# Mutating an antibody Fv against a bacterial Roadblock/LAMTOR2 domain-containing protein

Target, a Roadblock/LAMTOR2 domain-containing protein: MAKLDQLIREIQTELGADFLYMEVVGSDGLSIAGANLTSLDVAAVAARLTMVVKLAGKVADKLNLGEVEENLITVDKGYSLMHELGDGSYFVVLGLARDAALGVARMLMKDYSEQLWDAIPR

Starting Fv, numbered sequentially along each chain: VH: QVQLVQSGAEMKKPGSSVKVSCKASGGTSSNYIIDWVRQAPGQGLEWMGGIYPVYGTTKYAEKFQGRLTITADRATNTAYMELSSLRFEDTAIYYCARVHLSFREGNYIPYWGQGTLVTVSS VL: DIVMTQSPLSLPVTPGEPASISCRSNQSEFAPFDSLYLNWYLQRPGQSPQVLIYFGDYRAPGVPDRFSGSGSGTDFTLKISRVEAEDVGVYYCMQELQVPHTFGPGTKVDIK

All structures and binding outcomes here are predictions, untested by experiment.

## Variant 1: heavy P110K

Heavy P110K is a predicted improvement on the starting Fv, our first reference. Neither proline nor lysine makes a steady target contact from this CDR-H3 position. Elsewhere, heavy Tyr55 gains packing against target Leu30, heavy Asn107 settles against target Ser27, and light Tyr37 hydrogen-bonds to target Lys54. The effect is probably indirect, perhaps because removing proline lets the loop adjust. This variant becomes the reference.

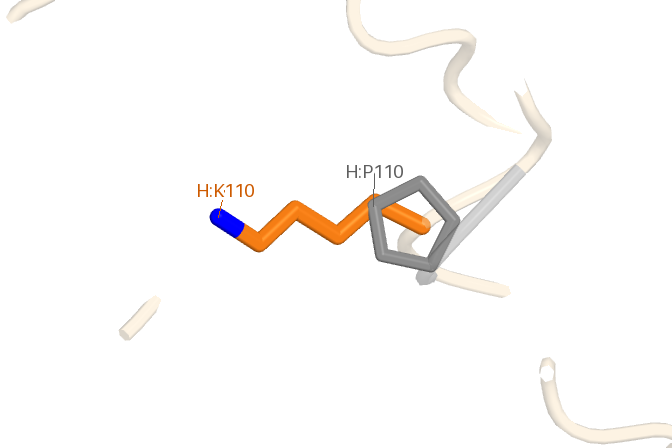
Heavy P110K, with the old side chain in gray and the new in orange; target residues, blue in close-ups, are too distant to appear here. The close-ups each come from a single predicted structure, whose polar contacts are dashed; some don't hold up in repeat predictions, and the text doesn't count them.

## Variant 2: heavy Y52R

In the heavy Y52R variant, predicted recognition of the target is about the same. In CDR-H2, the tyrosine lies against target Asp28 and Leu30 and hydrogen-bonds to target Tyr90. Arginine keeps that bond and adds a salt bridge to Asp28, but gives up Leu30, and light Tyr37 loses its bond to target Lys54. The gains and losses may cancel. The reference stays.

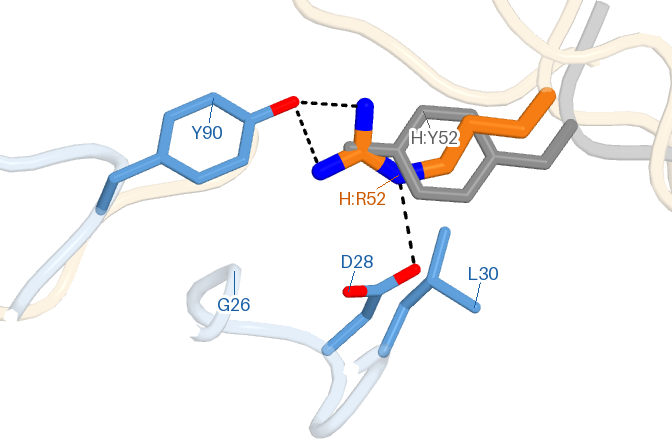
Heavy Y52R beside target Gly26, Asp28, Leu30 and Tyr90.

## Variant 3: heavy T57I

Grafting heavy T57I onto the reference leaves its modelled grip essentially unchanged. This CDR-H2 threonine only grazes target Leu30, whereas isoleucine packs against it. Heavy Val54 also reaches target Arg122, while light Leu36 leaves target Lys58. The added hydrophobic contact brings no evident net benefit, and the mutation is not kept.

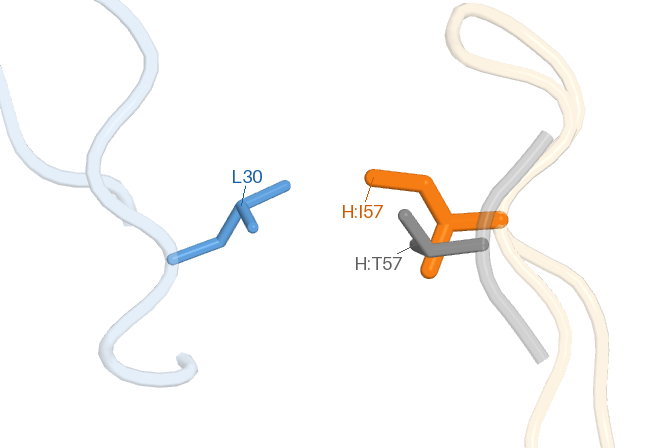
Heavy T57I next to target Leu30.

## Variant 4: heavy Y52I + light F55V

With heavy Y52I + light F55V, the complex is predicted to form less readily. Heavy Ile52 hardly reaches target Asp28 and Leu30, and its side chain cannot hydrogen-bond to target Tyr90. In CDR-L2, light Val55 keeps the packing and backbone hydrogen bond with target Lys58 but loses target Lys54. Both mutations replace a ring with a shorter, branched side chain, and either could be responsible. Neither is kept.

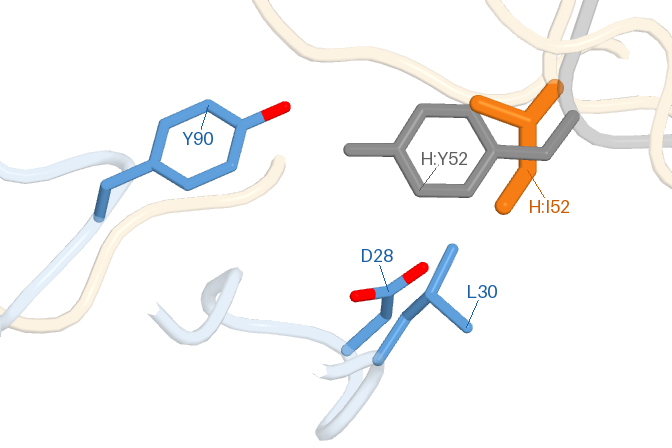
Heavy Y52I with target Asp28, Leu30 and Tyr90.

## Variant 5: heavy N31D

Heavy N31D appears to impair predicted binding. The CDR-H1 asparagine hydrogen-bonds to target Ser89 and Tyr90, while aspartate holds only Tyr90. Light Tyr37 also loses its bond to target Lys54, and light Leu97 comes off target Met51. Aspartate lacks the amide's hydrogen-bond donor, which may matter in this particular arrangement of the loops. The reference stays.

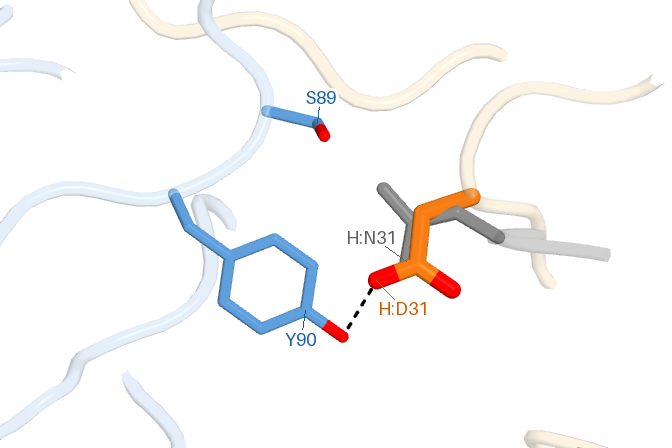
Heavy N31D beside target Ser89 and Tyr90.

## Variant 6: heavy S102G

Heavy S102G is a predicted step back from the reference. The backbone hydrogen bond from this CDR-H3 position to target Ser27 survives, but heavy Asn107 stops packing on Ser27 and light Tyr37 loses its bond to target Lys54. Glycine may make the loop too flexible to hold its neighbours in place. Serine stays.

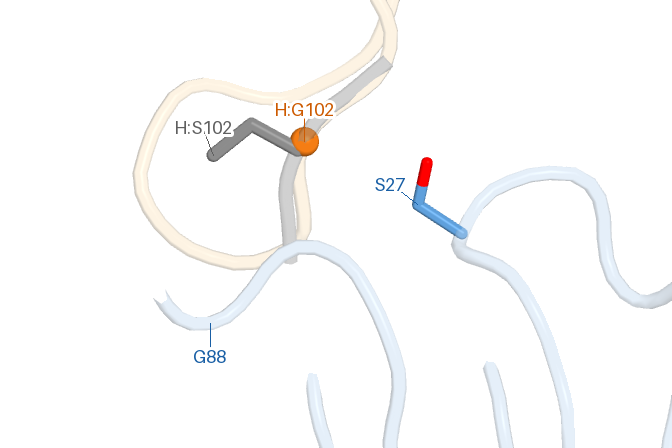
Heavy S102G with target Ser27 and Gly88.

## Variant 7: heavy Y55R + light Y37R

Adding heavy Y55R + light Y37R greatly loosens the Fv's predicted grip. In the reference, heavy Tyr55 rests on target Met1, Leu30, Ile32 and Pro121 and bonds to target Tyr90. Light Tyr37, in CDR-L1, touches target Met51 and bonds to target Lys54.

The variant cannot be placed reliably on the target, so its contacts are unknown. Putting positive charges on a hydrophobic patch and beside a lysine is plausibly costly, though the two effects cannot be separated. Both mutations are dropped.

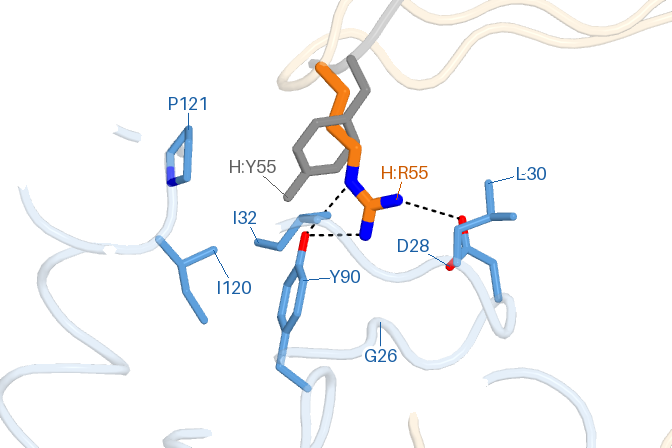
Heavy Y55R with target residues including Leu30, Ile32, Tyr90 and Pro121.

## Variant 8: light F33Y + light Y58F

With light F33Y + light Y58F, the complex is expected to form less readily. In CDR-L1, light Tyr33 covers target Met51, Val52 and Leu55 as phenylalanine does, but brings a hydroxyl to a nonpolar surface. In CDR-L2, light Phe58 still lies against target Lys58 but loses the hydrogen bond to target Asp61. Either the added or the removed hydroxyl could explain the result. The reference stays.

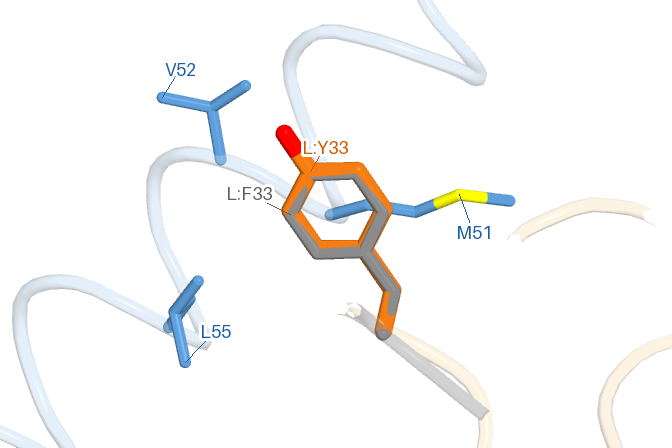
Light F33Y against target Met51, Val52 and Leu55.

## Variant 9: heavy Y55M + heavy F103Y

In the heavy Y55M + heavy F103Y variant, predicted recognition is poorer. Heavy Met55 keeps target Met1 and Ile32 but loses Leu30, Pro121 and the bond to Tyr90. Heavy Phe103, in CDR-H3, occupies a pocket whose lining includes target Ser27, Thr50, Val53, Lys54, Tyr90 and Phe91. Tyrosine there adds hydrogen bonds to the backbone of target Val25 and Gly26. Lost packing at heavy 55, crowding at heavy 103, or both may outweigh those bonds. Neither mutation is kept.

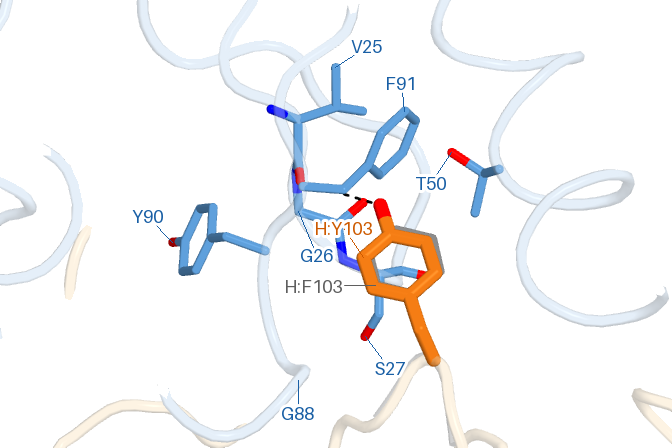
Heavy F103Y among target residues including Val25, Gly26, Thr50 and Phe91.

## Variant 10: heavy F103V

Heavy F103V appears to improve binding in the model. Valine keeps target Ser27, Val53, Lys54 and Phe91, along with the backbone bond to target Gly88. It gives up target Gly26, Thr50, Ser89 and Tyr90 and picks up Glu84. Next door, heavy Arg104 gains a bond to the backbone of target Gly86 and packs against target Asp87. A smaller aliphatic residue may let the loop seat more comfortably.

Light Tyr37 loses its bond to target Lys54 here too, so that bond is a poor guide to outcomes. This variant becomes the reference.

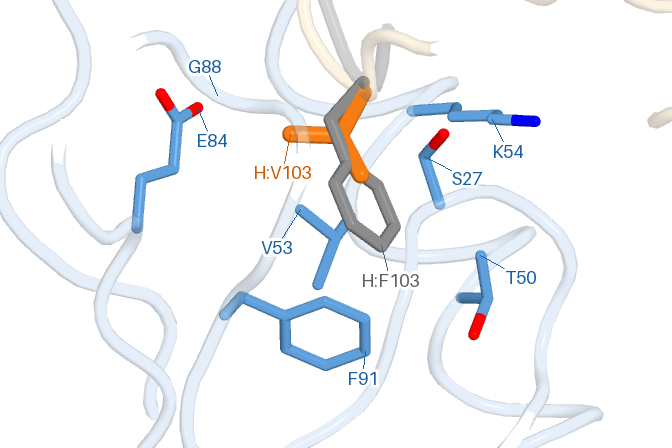
Heavy F103V among target residues including Val53, Lys54, Glu84 and Phe91.

## Variant 11: heavy Y52R + heavy V103L

Heavy Y52R + heavy V103L is a predicted advance on the reference. Heavy Arg52 bonds to target Tyr90 as the tyrosine does, this time without a salt bridge. Heavy Leu103 keeps valine's contacts and recovers target Ser89 and Tyr90, although heavy Arg104 lets go of target Gly86 and Asp87.

Leucine may fill the pocket better while avoiding a rigid ring. Still, Y52R was tested alone only in a different background, so neither mutation can take sole credit. Both enter the reference.

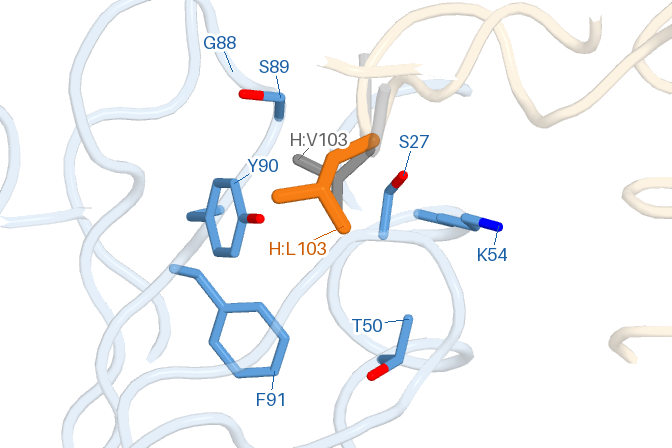
Heavy V103L among target residues including Ser27, Ser89, Tyr90 and Phe91.

## Variant 12: light F33D + light D57S

Grafting light F33D + light D57S onto the reference weakens its computed grip. Light Asp33 makes no lasting contact where phenylalanine covers target Met51, Val52 and Leu55. In CDR-L2, light Ser57 replaces salt bridges to target Lys58 and Lys62 with a hydrogen bond to Lys58. Hydrophobic packing and charge pairing go together here, so their separate costs are unknown. The reference stays.

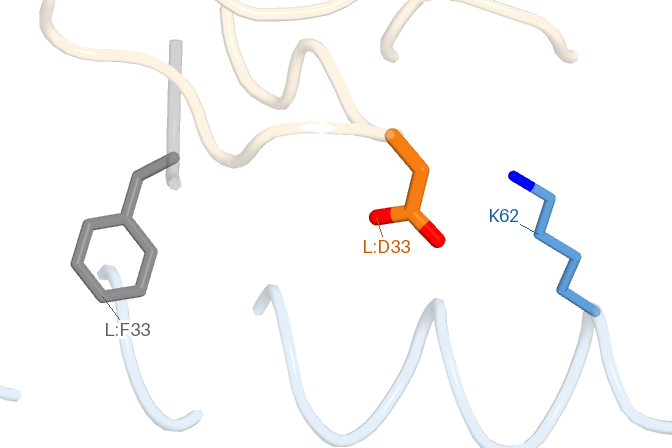
Light F33D, with the old binder overlaid on the new pose and target Lys62 drawn.

## Variant 13: heavy Y55F

With heavy Y55F, the complex is predicted to form about as readily. Phenylalanine stays on target Ile32 and Pro121 but loses target Met1 and the hydrogen bond to target Tyr90. This suggests that the hydroxyl is dispensable when the ring remains. The reference keeps tyrosine.

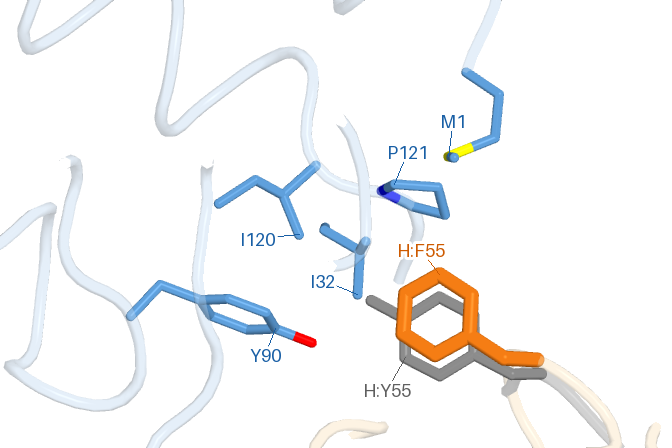
Heavy Y55F with target Met1, Ile32, Tyr90, Ile120 and Pro121.

## Variant 14: heavy N31D

With heavy N31D on the current reference, predicted recognition is intact. Heavy Asn31 now bonds only to target Ser89, and aspartate bonds to target Tyr90 instead. What was a net loss of hydrogen bonding in variant 5 is here a change of partner, which may explain the different outcome. The mutation is not kept.

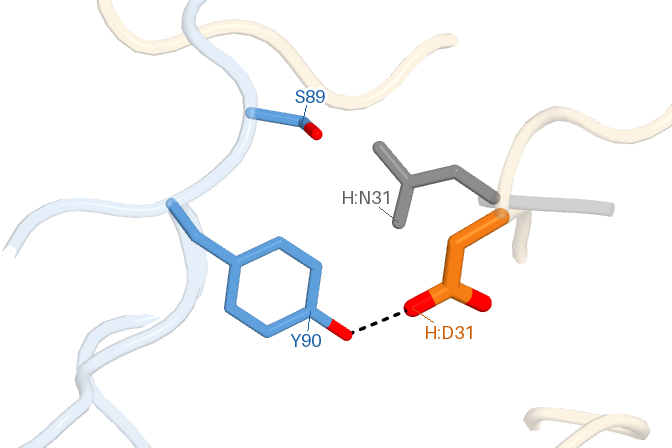
Heavy N31D with target Ser89 and Tyr90.

## Variant 15: light F30W

Light F30W appears to have no real effect on predicted binding. Either ring at this CDR-L1 position rests against target Arg48 and Met51, and the larger indole finds no new partner. The reference stays.

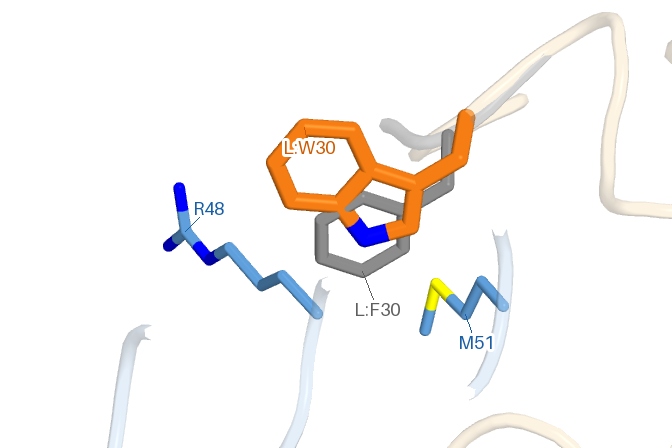
Light F30W against target Arg48 and Met51.

## The final design

The best design is variant 11, carrying heavy Y52R + heavy F103L + heavy P110K relative to the start. It is predicted to bind far better than the starting Fv, and its interface is modelled with confidence.

Final Fv: VH: QVQLVQSGAEMKKPGSSVKVSCKASGGTSSNYIIDWVRQAPGQGLEWMGGIRPVYGTTKYAEKFQGRLTITADRATNTAYMELSSLRFEDTAIYYCARVHLSLREGNYIKYWGQGTLVTVSS VL: DIVMTQSPLSLPVTPGEPASISCRSNQSEFAPFDSLYLNWYLQRPGQSPQVLIYFGDYRAPGVPDRFSGSGSGTDFTLKISRVEAEDVGVYYCMQELQVPHTFGPGTKVDIK

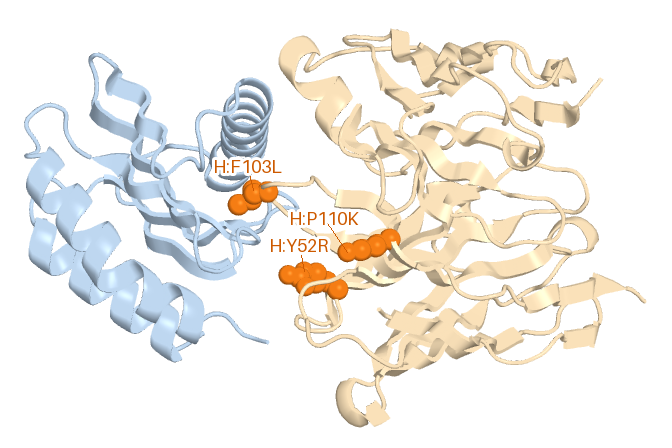
The final complex, with the target in pale blue, the Fv in pale orange and the mutated side chains as orange spheres.

## What this target wants from a binder

The predictions favor an aliphatic side chain at heavy 103, in the pocket around target Val53, Lys54 and Phe91, with its backbone bonded to target Gly88. Valine beats phenylalanine, and leucine paired with heavy Arg52 does better still. Nearby, they favor serine over glycine at heavy 102 and lysine over proline at heavy 110, while heavy Arg104 pairs with target Glu84.

In CDR-H2, the better models have tyrosine or arginine at heavy 52, bonding to target Tyr90, and an aromatic ring at heavy 55, covering target Ile32 and Pro121. On the light chain, they keep aromatics at 30, 33 and 37 around target Met51. Light Phe55, Asp57 and Tyr58 meet the charged helical face of target Lys54, Lys58, Asp61 and Lys62.

The predictions disfavor putting charge on the hydrophobic patches, shrinking the rings at heavy 52 and light 55, and removing the partners of target Asp61 and Lys62, though all of that evidence comes from paired mutations. Extra hydrophobic bulk at heavy 57 or light 30 brings no predicted gain.